# Changing a minibinder against a DUF503 domain, one candidate at a time

The target was a DUF503 domain-containing protein from an Acidobacteriota bacterium.

Target sequence: MRSRVVTFSFRTDVSGERQDQILNEIAGWKQIEGASHLNRDAKLGLLQRLCYAYVSHDADTDDVVRRLNEFPEIETASEPPRRHL

Starting minibinder: DDLDYDVAYDLGKGPFVQFMLEIIAFIARIVAAALGPLPEGERRKRIREIERELIKIKKEVLKKYPDASPEELEKIILDRQDEYFIKLIEKLRQ

Computed backbone of the complex, before any changes:
């Protein structure tokens, strides 16, 4: 069974240190099994700000997305697009 | 088709998040949007082209470095994908 993920991005005006603080806070949520940047070292700024979090099997993914969107530092959070195939 | 390959490499956690089809689609949508507005059909075509290239990079790295650790593989894949996007953006802005 594959883990469920949610994706989110930070706004451009959020420092790397603040991004790391928020990721560390999110990783402590009971609903979350881990949270990280997709590519912290990306040369493209738009890619550097992209993040993901693994959602626990028992958790409500929609609730996690809502909580993520409550951070003023997070530009968008959503469940990623599904690929049928 | 490609489902068996992706399922075999879907680890779901840790350094292999880049192999999840959902994450590939997310990245492709973000990059396509950054390249500028396109008619709907052309936008979808661009997204699928990016998705195919990201998957191709993943497959090539796994074949070339069969003994690398998961962390080494993730780093190599991310670096090559980053290089692909930089070149794509430069080419399309000319």
């Amino acid at each position: 069974m594959r883990s469920r993920v949610v994706t989110f991005s930070f706004r451009t005006d959020v420092s790397g240190e603040r991004q790391d603080q928020i990721l560390n806070e999110i990783a402590g949520w009971k609903q979350i099994e881990g949270a990280s940047h997709l590519n912290r070292d990306a040369k493209l700024g738009l890619l550097q700000r992209l993040c993901y979090a693994y959602v626990s099997h028992d958790a409500d993914t929609d609730d996690v997305v809502r909580r993520l969107n409550e951070f003023p530092e997070i530009e968008t959070a959503s469940e990623p697009p599904r690929r049928h195939l | 088709d490609d489902l068996d390959y992706d399922v075999a490499y879907d680890l779901g956690k840790g350094p292999f998040v880049q192999f999840m089809l959902e994450i590939i689609a997310f990245i492709a949508r973000i990059v396509a949007a950054a390249l500028g507005p396109l008619p709907e059909g052309e936008r979808r075509k661009r997204i699928r082209e990016i998705e195919r290239e990201l998957i191709k990079i993943k497959k090539e790295v796994l074949k070339k470095y069969p003994d690398a650790s998961p962390e080494e593989l993730e780093k190599i894949i991310l670096d090559r994908q980053d290089e692909y996007f930089i070149k794509l953006i430069e080419k399309l802005r000319q």

All structures and outcomes here are model predictions, and none was measured in an experiment.

## L3I, E22T and L78V

In the starting binder, loop residue L3 rested on the target's L85, and L78 in helix 3 on the target's N39. E22 in helix 1 formed a salt bridge with target R2 and lay against target P80.

Changing all three produced a far poorer predicted binder, which could not be placed with confidence. Losing the salt bridge may have mattered, but no single change could be blamed.

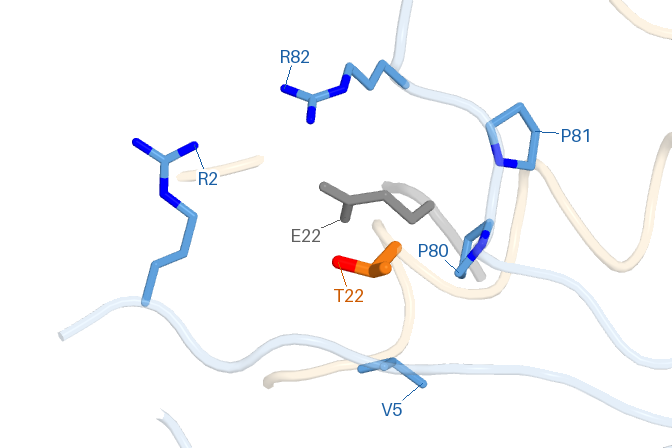
E22T near target R2 and P80, with the old side chain in gray, the new one in orange and target residues in blue. Each close-up shows one of several predicted models, with close polar atoms joined by dashes; the text counts only contacts that most of the models share.

## E22T and R29A

This candidate again replaced the starting binder's E22, and also cut back R29, a helix 1 residue lying against target P81.

It ranked worse and had no reliable pose. Both replacements were shorter and uncharged, so they may have left the target's proline-rich loop poorly covered.

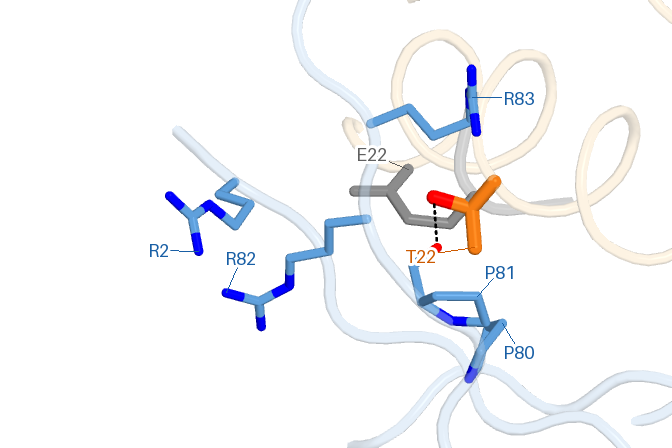
E22T beside target R2, P80 and P81.

## F26Q, I55V and E74K

The binder's F26, in helix 1, packed against target T7, L38 and L50. Neither I55 in helix 2 nor E74 in helix 3 had a lasting target contact.

The combination was predicted to improve binding and became the best design so far, carrying all three changes forward. In a shifted pose, Q26 hydrogen-bonded to target T7 and S78 and packed on T7 and P80. K74 hydrogen-bonded to target Y52, while V55 made no steady contact. The binder's P15 and F16 gained packing, and its M20 lost target V5.

An amide can pair with threonine and serine hydroxyls in a way phenylalanine cannot. That plausibly helped, though K74 or the new pose could share the credit.

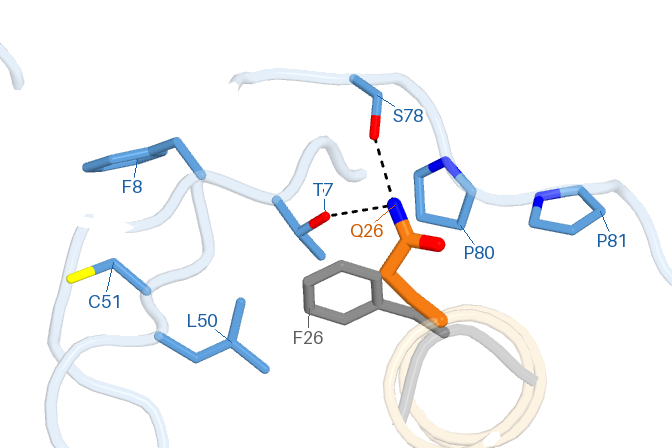
F26Q among target T7, L50, S78 and P80.

## L3Y, R29M and D82Q

In the new best design, L3 no longer held on to the target, while R29 still met target P81. D82, in helix 3, sat against target A42 and K43 and hydrogen-bonded to the K43 backbone.

This candidate ranked lower. Y3 found no steady partner, M29 kept the proline contact, and Q82 extended to target L44 and L47, adding a backbone hydrogen bond to L44. Packing shifted from the binder's P15 and F16 to Q18, F19 and I23. The extra contacts at position 82 did not secure a gain, perhaps because two charges were removed.

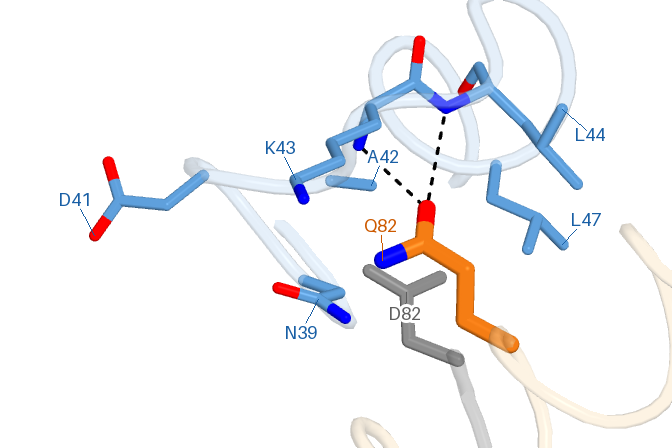
D82Q beside target A42, K43, L44 and L47.

## D4G, F16S and I86T

The binder's F16, early in helix 1, packed on target L38 and Y52, and its backbone hydrogen-bonded to target Y54. I86 in helix 3 leaned on target K43, whereas loop residue D4 had no regular partner.

The result was inferior by the score. The pose moved, leaving S16 only grazing target Y54 and T86 only grazing target L44; G4 made no lasting contact. Replacing two hydrophobic side chains with small polar ones probably weakened the packing.

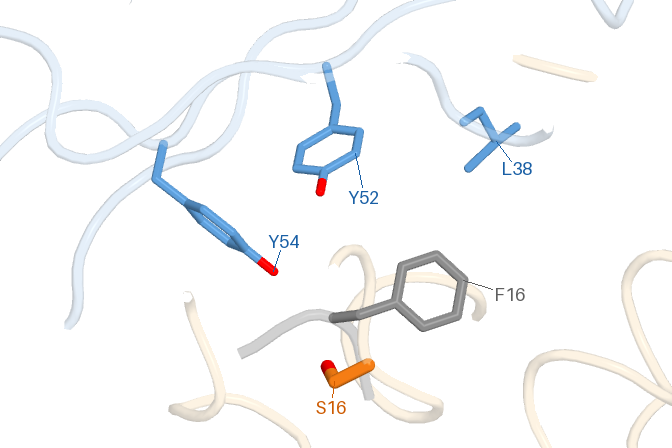
F16S near target L38, Y52 and Y54.

## Q26H

This single change replaced the binder glutamine that hydrogen-bonded to target T7 and S78.

It was predicted to impair binding. H26 kept the bond to T7 and the packing on T7 and P80, but lost the bond to S78. The binder's F16 and F19 also lost some packing. Glutamine's flexible amide seemed better able to reach both hydroxyls than a rigid ring.

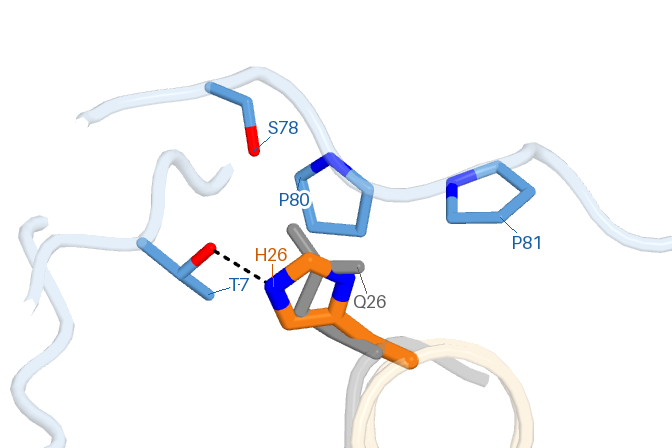
Q26H with target T7, S78 and P80.

## F16W, F19R and I30W

All three positions lay in the binder's helix 1. F16 contacted target L38, Y52 and Y54; F19 covered target R2 through V5 as well as Y54; and I30 met target L46 and L50.

The candidate ranked worse. W16 merely brushed target Y52 and Y54. R19 hydrogen-bonded to the target's S3 backbone but packed only on V5 and Y54, while W30 added target S9. The reduced packing at positions 16 and 19 may have outweighed those gains.

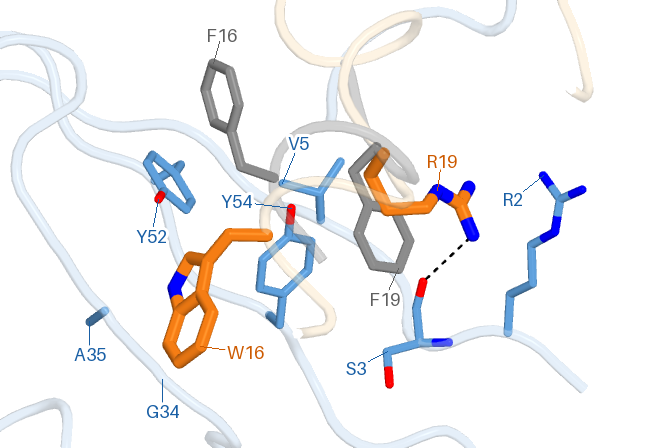
F19R and F16W near target S3, V5, Y52 and Y54.

## D10P

D10 lay in the binder's opening loop and made no steady contact with the target.

Proline gave a better predicted binder, so D10P joined the best design so far. P10 had no steady contact either. The binder's F19 gained packing on target Y52, and I23 on target L38, while P15 and F16 lost packing. Proline restricts the backbone, so it may have acted indirectly by shaping the loop leading into helix 1.

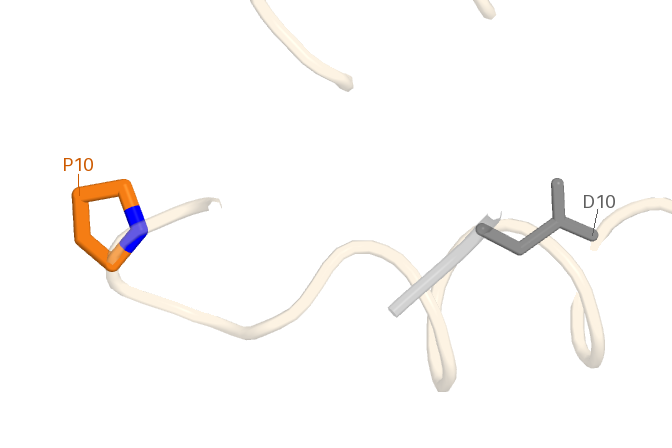
D10P, with the old binder laid onto the new pose and no target residue close enough to draw.

## K75R and L78A

In the binder's helix 3, K75 hydrogen-bonded to target N39 and formed a salt bridge with target D41. L78 packed against target L38 and N39.

The pair ranked far lower. R75 held neither interaction despite keeping the positive charge. A78 stayed on N39 and gained a backbone hydrogen bond to it, but no longer reached L38. Both lysine's geometry and leucine's bulk may have mattered.

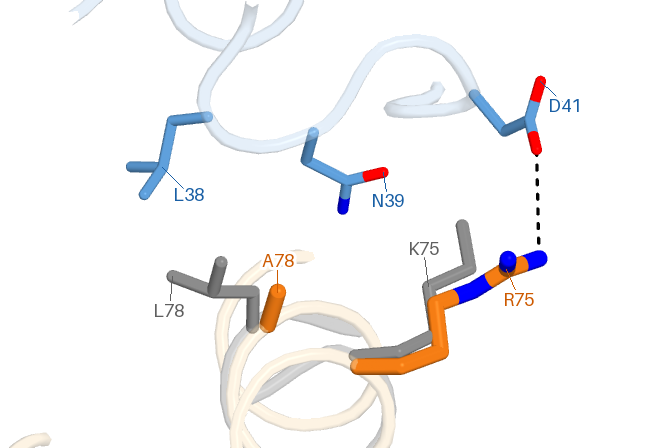
L78A and K75R beside target L38, N39 and D41.

## E22F, R29Y and I86E

By now, the binder's E22 formed its salt bridge with target R4. R29 lay on target P81, and I86 on target K43 and L44.

These changes were predicted to impair binding greatly. In a shifted pose, F22 hardly reached target S3 and P80, Y29 had no steady contact, and E86 kept only K43. The binder's L21, K74 and D79 lost interactions too, suggesting a disturbance across both helices.

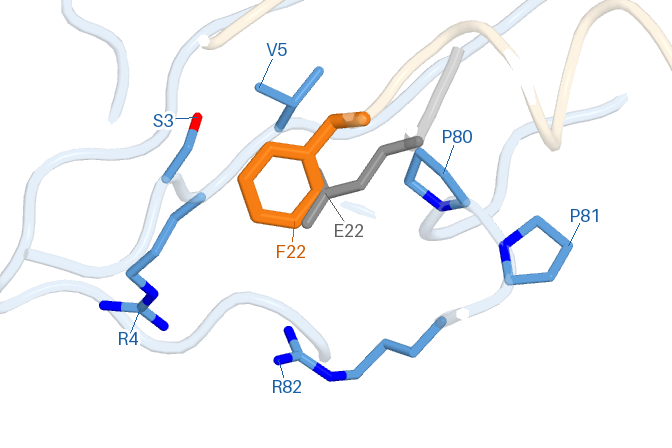
E22F near target S3, R4 and P80.

## I23K

The binder's I23, in the middle of helix 1, packed against target L38.

Lysine made a much poorer predicted binder. K23 touched target T7 and L38 but formed no salt bridge. The binder's I27 gained target L50, while F19 lost target Y54 and A25 lost target P81. The likely cost was placing an unpaired charge against a largely hydrophobic patch.

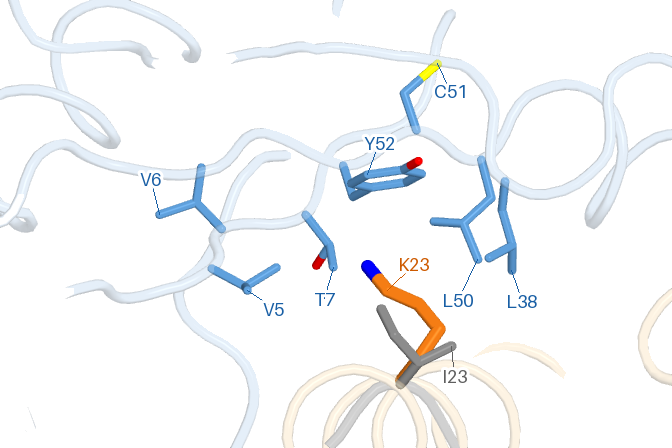
I23K among target T7, L38, L50 and Y52.

## I23W, E51H and K75H

This candidate replaced the binder's I23, which met target L38, and K75, which paired with target N39 and D41. E51, in helix 2, had no lasting contact.

It ranked far worse. The pose shifted, and W23 packed on target V5, T7 and Y52 instead of L38. Neither histidine engaged the target steadily, and the binder's L21, A25 and D79 lost contacts. Tryptophan may have been too bulky, although losing K75's interactions could also account for the result.

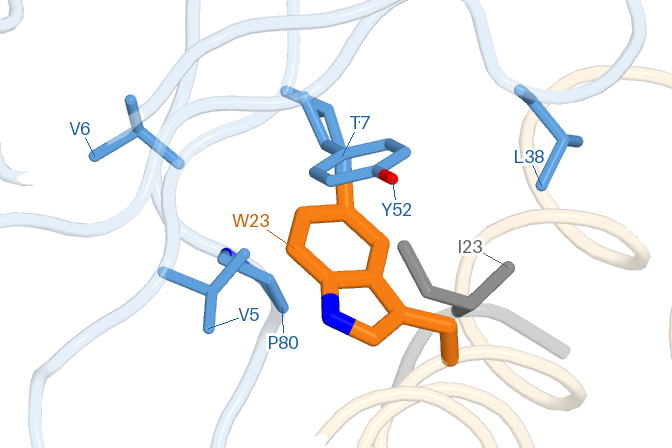
I23W near target V5, T7, L38 and Y52.

## R29M

Here the binder's R29, which rested on target P81, was changed alone.

The candidate was far inferior by the score. M29 still packed on P81, target R83 traded binder L21 for A25, and binder L78 gained a backbone hydrogen bond to target N39. These small rearrangements did not explain so large a drop. Arginine's charge may have contributed something beyond direct packing.

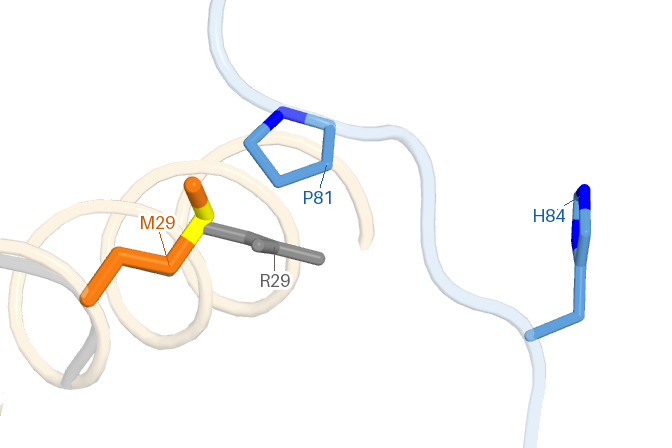
R29M beside target P81 and H84.

## E22W, V31Y and L78F

The binder's E22 paired with target R4, V31 in helix 1 lightly brushed target L46 and L47, and L78 packed on target L38 and N39.

With aromatics at all three positions, the candidate ranked far lower and yielded no trustworthy pose. Crowding and the missing salt bridge were both possible causes.

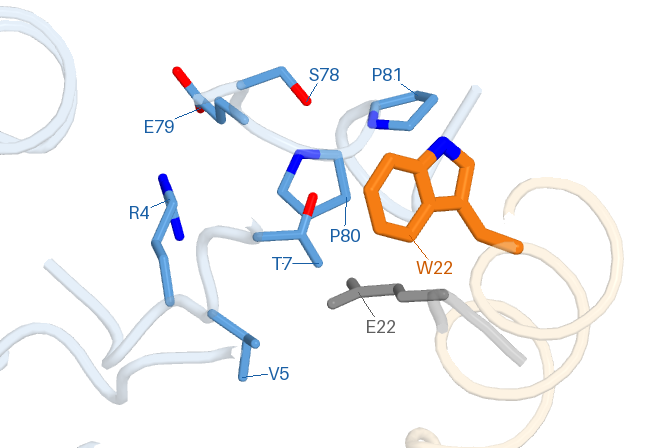
E22W near target R4, V5 and P80.

## L21E, D79Y and I86Q

The binder's L21, in helix 1, lay against target R83. In helix 3, D79 hydrogen-bonded to target N39, and I86 packed on target K43 and L44.

Predicted binding was much poorer. E21 made no steady contact, Y79 only skimmed N39, and Q86 kept K43 but lost L44. Putting an acid where leucine had met arginine created no salt bridge, and the leucine may have been useful for covering arginine's hydrocarbon stem.

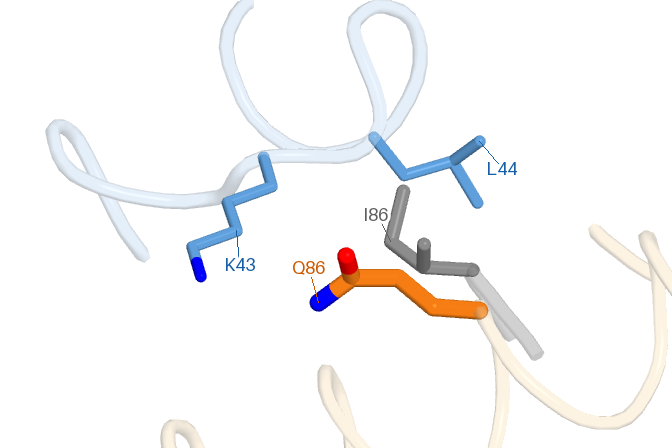
I86Q beside target K43 and L44.

## R29F

Phenylalanine replaced the binder arginine lying against target P81.

This candidate ranked worse, and F29 had no lasting target contact. Aromatic rings often stack well on proline, but this one did not. Since methionine had kept the contact and still ranked lower, lost packing was unlikely to be the whole explanation at this position.

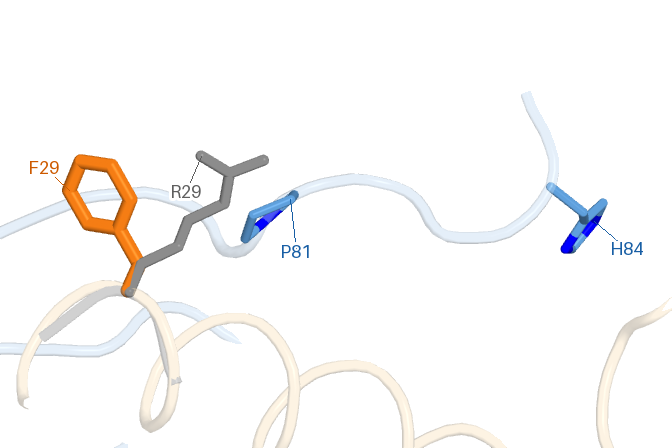
R29F near target P81 and H84.

## E22Y, A25G and D82E

The binder's E22 paired with target R4, and A25 in helix 1 sat against target P81. D82 packed on target A42 and K43 and hydrogen-bonded to the backbone of K43 and L44.

The set was predicted to impair binding severely. Y22 exchanged the salt bridge for packing on target V5, P80 and H84, and G25 scarcely touched P81. E82 kept the backbone bonds and added packing on target L44 and L47, but the binder's L21, D79 and I86 lost contacts. Glycine may also have destabilized the helix.

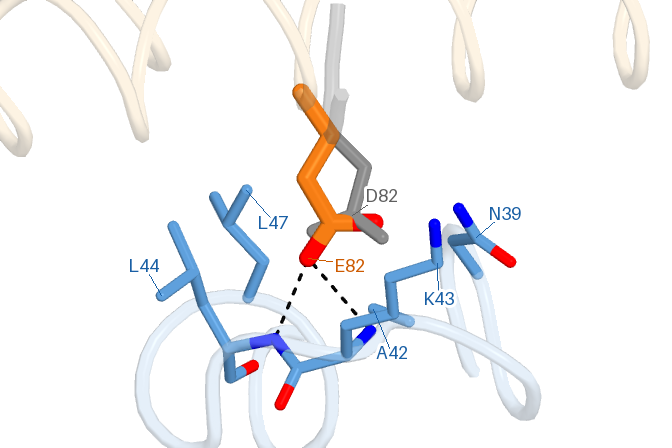
D82E with target A42, K43, L44 and L47.

## L3V and Y9V

L3 and Y9 both lay in the binder's opening loop, without steady target contacts.

The two valines ranked higher and were carried into the best design so far. Neither engaged the target steadily, so the contacts did not explain the gain. An effect on the loop's shape was possible.

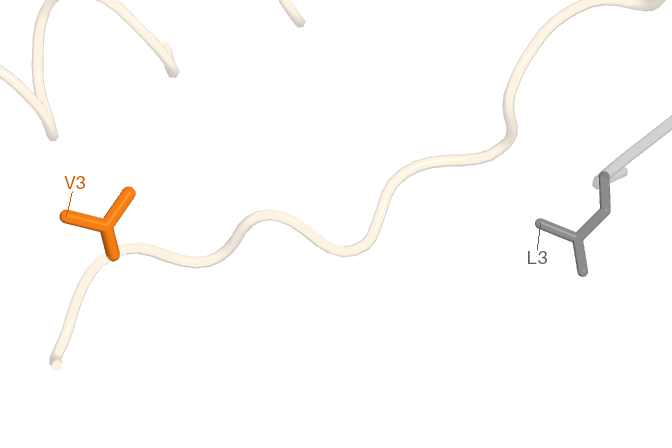
L3V, with the old binder laid onto the new pose and no target residue close enough to draw.

## R29Y and D82M

The binder's R29 packed on target P81, while D82 sat against target A42 and K43 and bonded to the backbone of K43 and L44.

This was a far poorer predicted binder, with no dependable placement on the target. Methionine's side chain cannot reproduce aspartate's hydrogen bonding, but other R29 replacements had ranked lower by themselves, so either change could have been responsible.

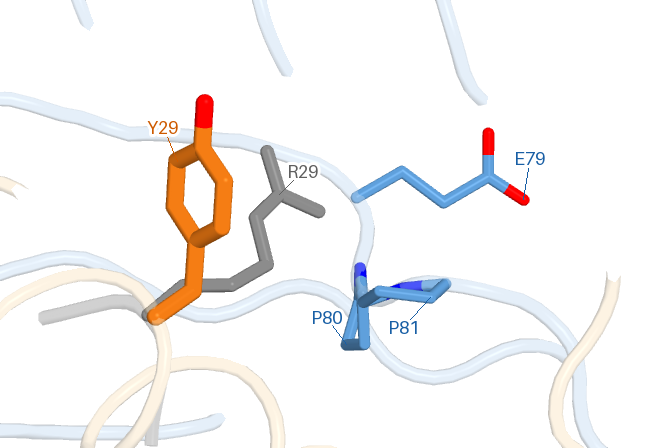
R29Y, laid onto the earlier design's pose, near target E79, P80 and P81.

## The best design overall

The best design carried L3V, Y9V, D10P, F26Q, I55V and E74K. It ranked far better than the start, and its interface was predicted with confidence.

Final sequence: DDVDYDVAVPLGKGPFVQFMLEIIAQIARIVAAALGPLPEGERRKRIREIERELVKIKKEVLKKYPDASPEELKKIILDRQDEYFIKLIEKLRQ

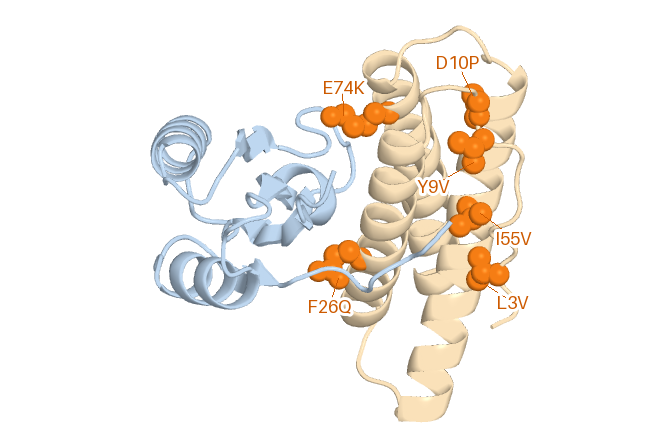
The whole final complex, with the target in pale blue, the binder in pale orange and side chains that differ from the start as orange spheres.

## What this target wants from a binder

The predictions favored a mostly hydrophobic helix 1 face with one well-placed polar residue. Binder F19 covered target V5, Y52 and Y54, while I23, I27 and I30 met target L38, L47 and L50. Beside them, Q26 hydrogen-bonded to target T7 and S78. Single changes supported glutamine over histidine at position 26, and isoleucine over lysine at 23.

Along the target's tail, binder L21 and A25 packed on R83, and A25 and R29 on P81. Binder Y5, Q18 and E51 added polar contacts to R83. Arginine was preferred at position 29 over methionine or phenylalanine, for reasons the contacts left unclear.

On helix 3, the favored pattern combined polar anchors with hydrophobic packing. Binder K74 bonded to target Y52, D79 to target N39, and D82 to the target's K43 and L44 backbone. L78 covered target L38 and N39, and F85, I86 and I89 gathered around target L44. Evidence here came from combined changes, as did the case for keeping E22 and K75, which were not among the final design's main contacts.

The predictions generally disfavored adding bulky aromatics to the interface, placing charges against hydrophobic patches and making position 86 polar. More contacts at one position did not guarantee a higher rank, whereas changes in the opening loop improved predicted binding without steadily touching the target.